The target was a DUF1653 domain-containing protein: MQQLQIGRVYRHFKGDYYLVEALAKDSESGEPCVIYRKLYGDGGLWVRPLAMFLSKVDREKYPDAEQEYRFALQDIPSAAGHE

The starting binder was a nanobody (VHH), numbered sequentially along its chain: QVQLVETGGGLVQPGGSLRLSCTASGFTLNDHDNRWVRQAPGKGLEWLSGIEPGSSTATYADSVKGRFTISRDNAKNTLYLQMNSLQPDDTAVYFCAAIRRTYKGGKKKKKIHDYWGQGTQVTVSS

Co-folded model of the target and the binder:
Amino acid sequence: MQQLQIGRVYRHFKGDYYLVEALAKDSESGEPCVIYRKLYGDGGLWVRPLAMFLSKVDREKYPDAEQEYRFALQDIPSAAGHE
Amino acid sequence: QVQLVETGGGLVQPGGSLRLSCTASGFTLNDHDNRWVRQAPGKGLEWLSGIEPGSSTATYADSVKGRFTISRDNAKNTLYLQMNSLQPDDTAVYFCAAIRRTYKGGKKKKKIHDYWGQGTQVTVSS
Repeated sequence: MQQLQIGRVYRHFKGDYYLVEALAKDSESGEPCVIYRKLYGDGGLWVRPLAMFLSKVDREKYPDAEQEYRFALQDIPSAAGHE
Repeated sequence: QVQLVETGGGLVQPGGSLRLSCTASGFTLNDHDNRWVRQAPGKGLEWLSGIEPGSSTATYADSVKGRFTISRDNAKNTLYLQMNSLQPDDTAVYFCAAIRRTYKGGKKKKKIHDYWGQGTQVTVSS
């Protein structure tokens, strides 16, 4: 089971990249939701339940997907990791 | 050899300006989504600005809108970030990125390349 890392870049299995900016709660259900930003197009914000963000690719629908999880954490430099 | 290299960082006083450059080698910037992001000490990455492939249309985070300007010189294969009215909370390592989209504008391709620079330090202090 993967854990969400805020302030990090994730790749969606269809190829687009996103920056995870926050974890928030749905005010009515109490469900944790991921706030993430498109690194393409208009750079807008999206929201998704945490469990769905961390879920695996549906292999029946996408048998040729090249990654196990719908969003895969990307290894990108940070100021501390670049030294 | 493929790389992105940022330059132009440094120490500047509050209210000052800097121009960052990001030069690509071994690939064409205009074929990718070009982004500027930054990482302040002890914080995660923050998206700042982006420009789409083949376009001059730019987008900005609210925190920098009106102060920062992204541009691309395709002849020099270089991305720029002009930063004006700098304040101490703009202190960060600044990264450029070139990110390729795989599901838009044509045939599906198994081509997953994202290029990130090594970062350039900007320090805003009196």

All structures and outcomes were computed predictions, and none was confirmed by experiment.

Carrying R101→I, the binder was predicted to be greatly impaired in binding relative to the starting design, the first incumbent. In CDR3, R101 had formed a salt bridge with target D16 and rested against target Y40. Isoleucine has neither the charge nor the reach for that bridge, a plausible cause, although the mutant could not be placed reliably on the target.

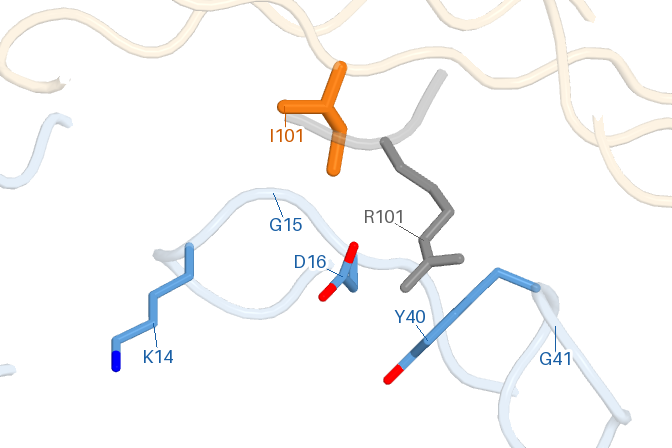
R101→I near target K14, D16 and Y40, with the old side chain in gray, the new one in orange and target residues in blue. Here and below, any dashes link polar atoms that lie close in one sampled model; only those that persist from model to model count as bonds in the text.

When R101→Y and Y103→F were applied to CDR3, predicted binding went down sharply. Binder Y103 had lain against target K14, and phenylalanine preserved its ring, whereas tyrosine at 101 removed the charge facing target D16. The binding geometry was too uncertain to assign new contacts.

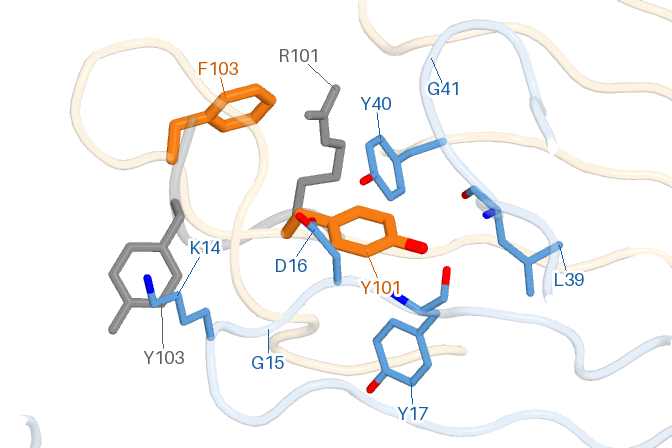
R101→Y and Y103→F, overlaid on the incumbent's pose, near target K14, D16 and Y40.

The complex bearing D33→K and Y103→A was modelled as looser than the incumbent's. These mutations reversed a CDR1 charge beside target Y40 and removed the ring that had met target K14. No dependable pose emerged, and either could have been responsible.

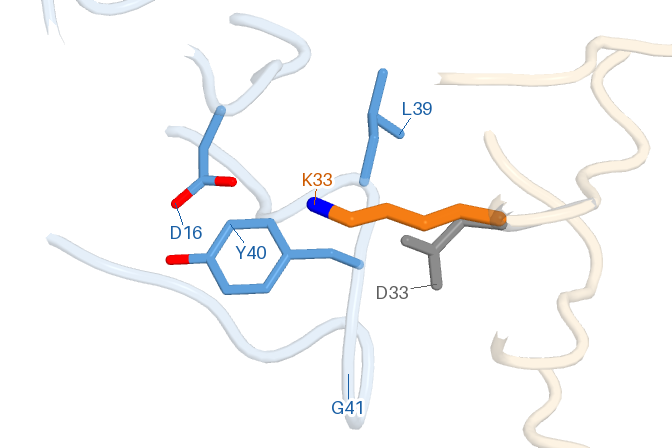
D33→K, overlaid on the incumbent's pose, near target L39, Y40 and G41.

When the binder took on D114→P, the result was a large predicted improvement in binding. The CDR3 aspartate had touched target Y17 and hydrogen-bonded to it. Proline kept the contact without the bond, and binder W116 gained contact with target P77. This suggested that a nonpolar side chain suited the aromatic surface better than a carboxylate, which is costly to strip of water. The mutant became the incumbent.

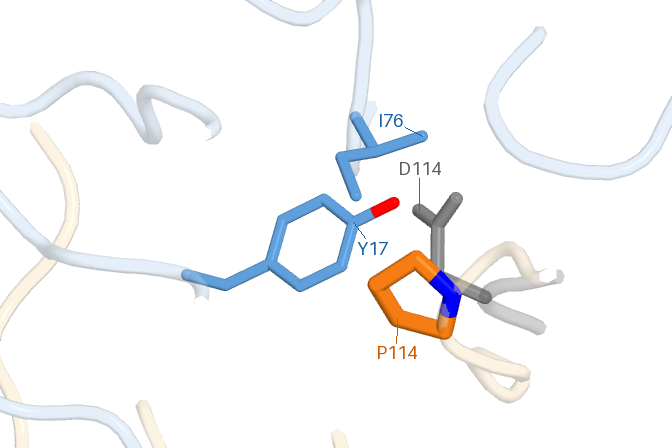
D114→P beside target Y17 and I76.

Together, I112→V and P114→L in CDR3 made predicted binding stronger. Whereas I112 had only grazed target Y17, valine settled against target G15 and Y17, and leucine maintained the Y17 contact. As the pose shifted, binder K110 gained a salt bridge to target D16, and binder R35 a hydrogen bond to the target Y40 backbone. R35 also stopped leaning on target L39, and binder T59 left target D42. Both mutations were carried forward, their separate contributions unresolved.

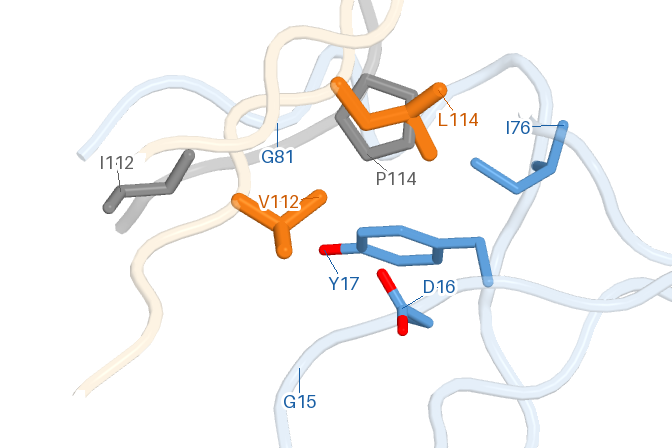
I112→V and P114→L near target G15, Y17 and I76.

According to the model, R35→Y with R101→M likely diminished binding. In CDR1, tyrosine preserved the arginine's hydrogen bonds to the backbone of target Y40 and G41 and added contact with target L39. Methionine still met Y40 but could not pair with target D16, which seemed the likelier cost.

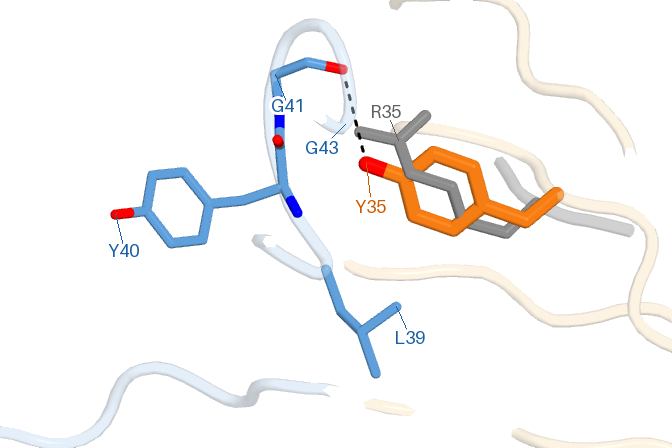
R35→Y beside target L39, Y40 and G41.

With R35→G and R101→K, the binder was computed to bind less well than the incumbent. Neither new residue held a lasting contact, and the pose moved, bringing binder W47 against target L39 and G43 and binder T59 against target D42. Lysine did not reproduce the bridge to target D16, suggesting that charge alone was insufficient at 101, though the glycine confounded that reading.

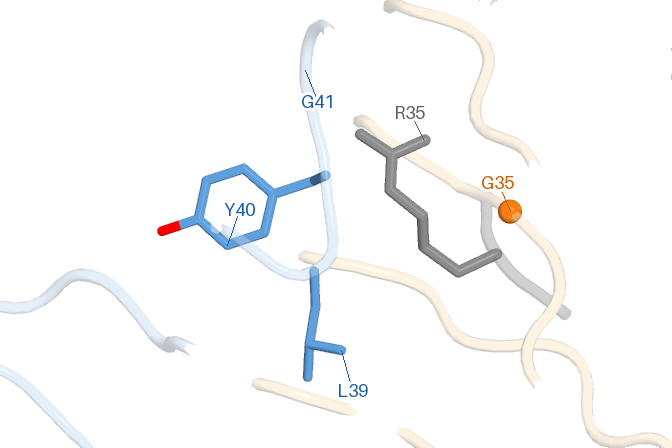
R35→G near target L39, Y40 and G41.

Once R101→I and Y115→F were introduced, expected binding fell. Isoleucine lost the arginine's hold on target D16 and Y40, phenylalanine lost the tyrosine's faint contact with target G81, and the binder shifted. The result agreed with the earlier effect of R101→I alone.

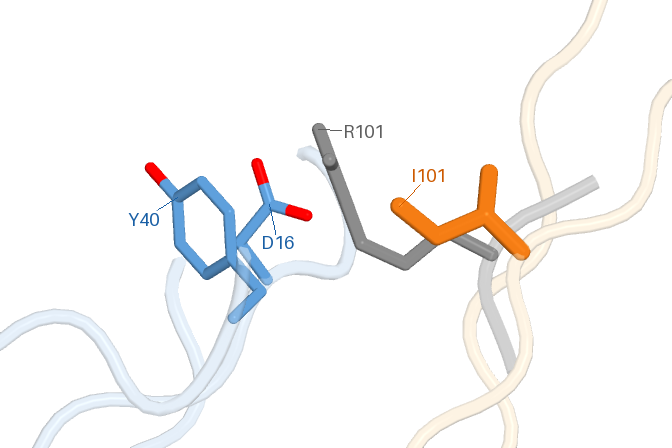
R101→I near target D16 and Y40.

The complex formed with E52→S and I99→Q was predicted to be less tight than the incumbent's. In CDR2, the shorter serine only brushed target G41, where glutamate had rested. In CDR3, isoleucine's light touch on target L39 gave way to glancing contacts with target D16, Y17, L39 and Y40. Reduced packing or added polarity could each have contributed.

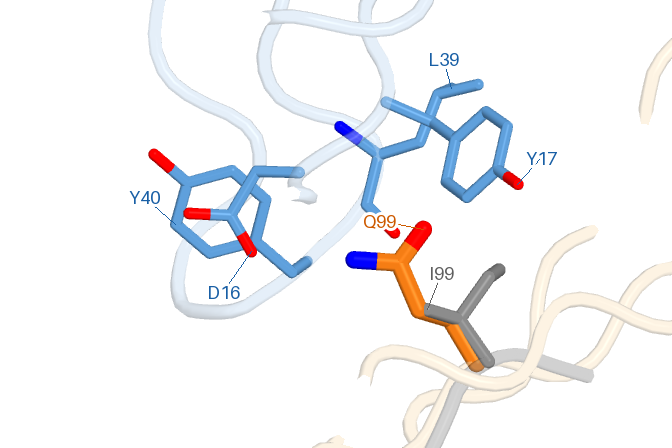
I99→Q among target D16, Y17, L39 and Y40.

Giving the binder D33→Y and R101→L resulted in a large loss of predicted binding. Both new side chains lay against target Y40, but the aspartate's hydrogen bond to the target G41 backbone and the arginine's bridge to target D16 were gone. Binder R35 and E52 also lost their respective contacts with Y40 and G41. Hydrophobic bulk apparently did not replace these interactions.

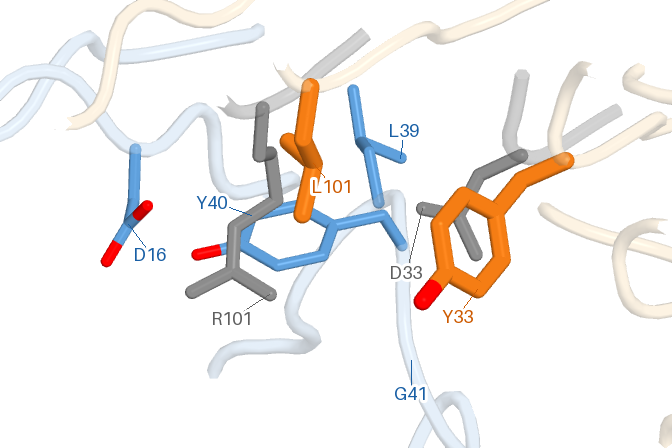
D33→Y and R101→L near target D16, Y40 and G41.

The CDR3 pair K110→Q and V112→L made modelled binding much weaker. Glutamine gave up the lysine's salt bridge to target D16, while leucine retained contact with target G15 but not Y17. Binder R101 lost its bridge to D16 as well, so the damage may have been partly indirect.

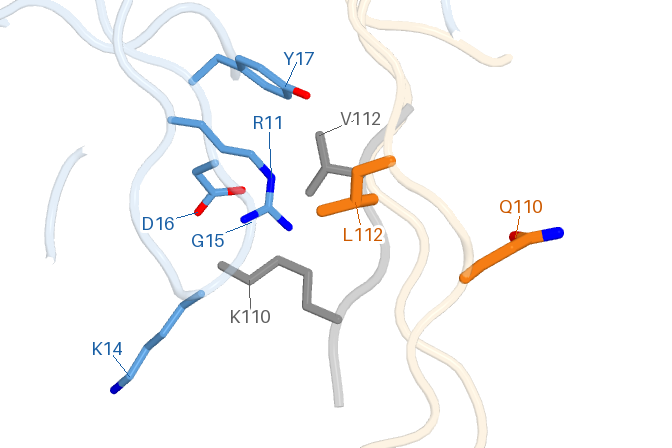
K110→Q and V112→L near target G15, D16 and Y17.

By the model's account, E52→Q with G105→K likely had little effect on binding, and the incumbent was retained. Glutamine stayed against target G41 and added a hydrogen bond to its backbone, without evident benefit. CDR3 position 105 made no persistent target contact before or after.

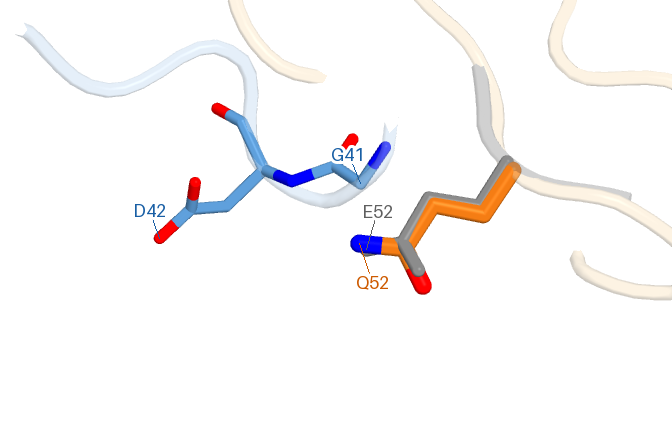
E52→Q beside target G41 and D42.

Bearing D33→S and L114→D, the binder was predicted to bind far less well than the incumbent. Serine only skimmed target L39, Y40 and G41, losing the hydrogen bond to G41. Aspartate at 114 restored the hydrogen bond to target Y17, while binder K110 lost its bridge to target D16. Although not isolated here, the aspartate's return fitted the inference that position 114 preferred a nonpolar residue.

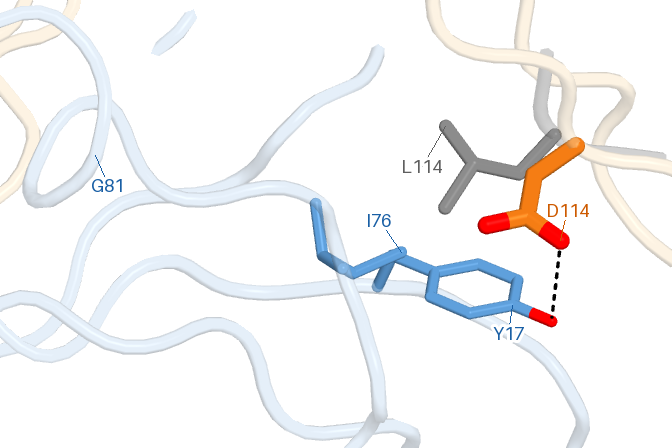
L114→D near target Y17, I76 and G81.

With E52→Y and K110→R applied, computed binding declined. Tyrosine extended from target G41 to D42 and hydrogen-bonded to the latter's backbone, and binder T59 also reached D42. Arginine kept the salt bridge to target D16, though not the lysine's close packing. These contacts did not readily explain the decline.

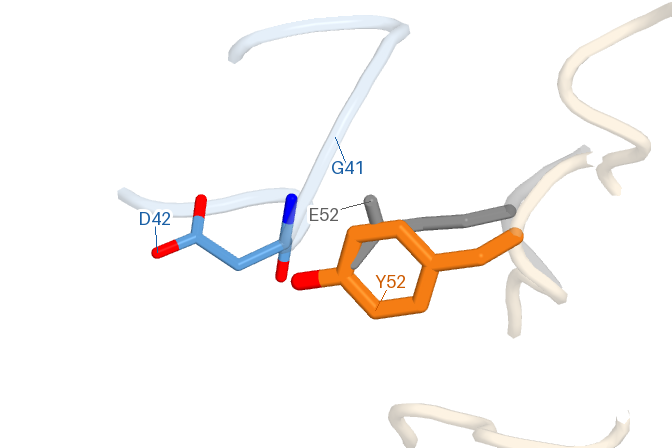
E52→Y beside target G41 and D42.

The complex containing D33→A and E52→Q was expected to be looser than the incumbent's. Alanine abandoned target Y40 and G41, glutamine moved from G41 to target D42, and binder R35 no longer lay against Y40. Because E52→Q had been tolerated in another pairing, removal of D33 was the more probable cause.

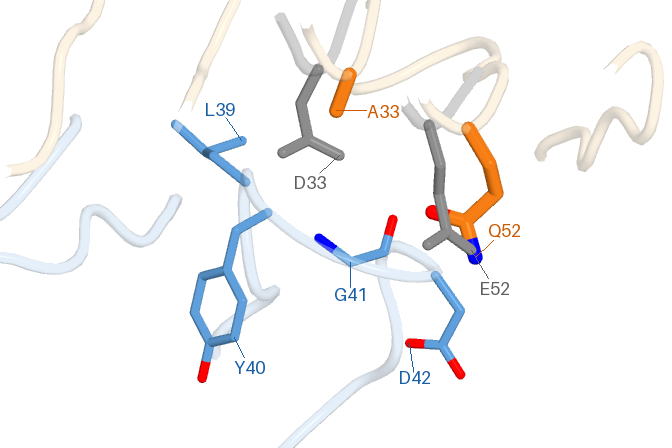
D33→A and E52→Q near target Y40, G41 and D42.

When the binder acquired R35→S and K110→L, the result was a predicted gain in binding. Serine relinquished the hydrogen bonds to the backbone of target Y40 and G41, and leucine traded the bridge to target D16 for marginal contact with target K14 and D16. Meanwhile, binder W47 met target G43, and binder T59 settled against target D42 and hydrogen-bonded to its backbone. Better seating on this loop may have outweighed the losses, but neither mutation could be credited alone. Both were kept.

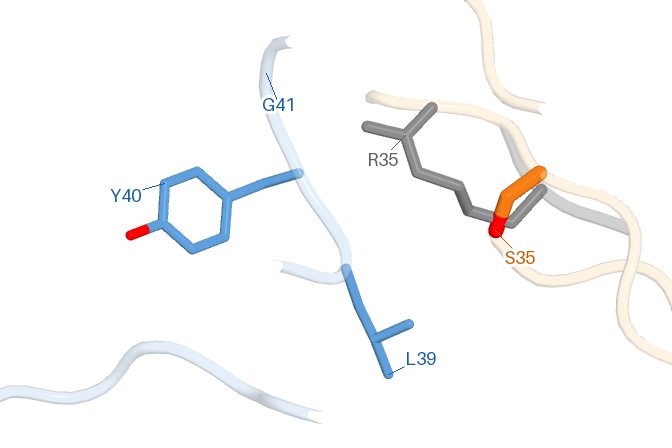
R35→S near target L39, Y40 and G41.

This last incumbent was the best design overall and was predicted to bind far better than the start. It carried R35→S, K110→L, I112→V and D114→L: QVQLVETGGGLVQPGGSLRLSCTASGFTLNDHDNSWVRQAPGKGLEWLSGIEPGSSTATYADSVKGRFTISRDNAKNTLYLQMNSLQPDDTAVYFCAAIRRTYKGGKKKLKVHLYWGQGTQVTVSS

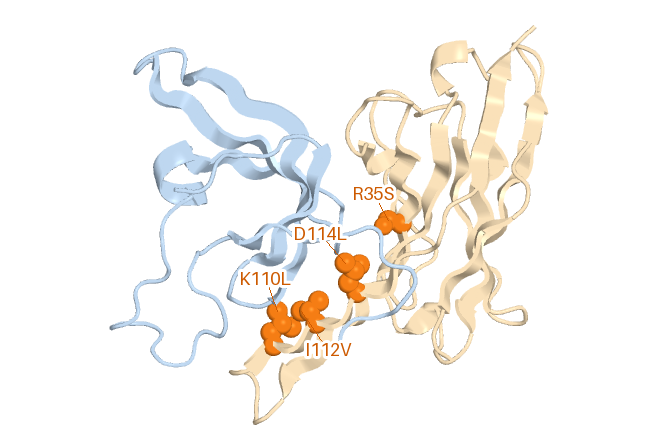
The final complex, with the target in pale blue, the binder in pale orange and side chains that differ from the start as orange spheres.

In its confidently modelled interface, the binder's framework supplied a largely hydrophobic surface that no mutation tested. Binder L45 paired backbones with target G7 and touched target L19, binder W47 met target R37 and G43, and binder F95 and W116 together covered target V9, I76 and P77. In CDR3, I99 lay against target Y17 and L39, while residues 113 to 115 followed the target's C-terminal tail, with L114 pairing backbones with target H82.

Overall, the predictions favored nonpolar side chains around target Y17: proline or leucine over aspartate at binder position 114, with leucine there and valine at 112 the best combination tried. They favored arginine at 101, spanning target D16 and Y40, as every mutant that replaced it fared worse. On evidence from paired mutations only, they also favored aspartate at 33, isoleucine at 99, and glutamate or glutamine at 52, all along the target's L39–G41 loop. The polar contacts of binder R35 and K110 were dispensable when serine and leucine replaced them together. The changes to avoid, by these predictions, were removing R101 or D33, returning a carboxylate to 114 and, less certainly, placing leucine at 112.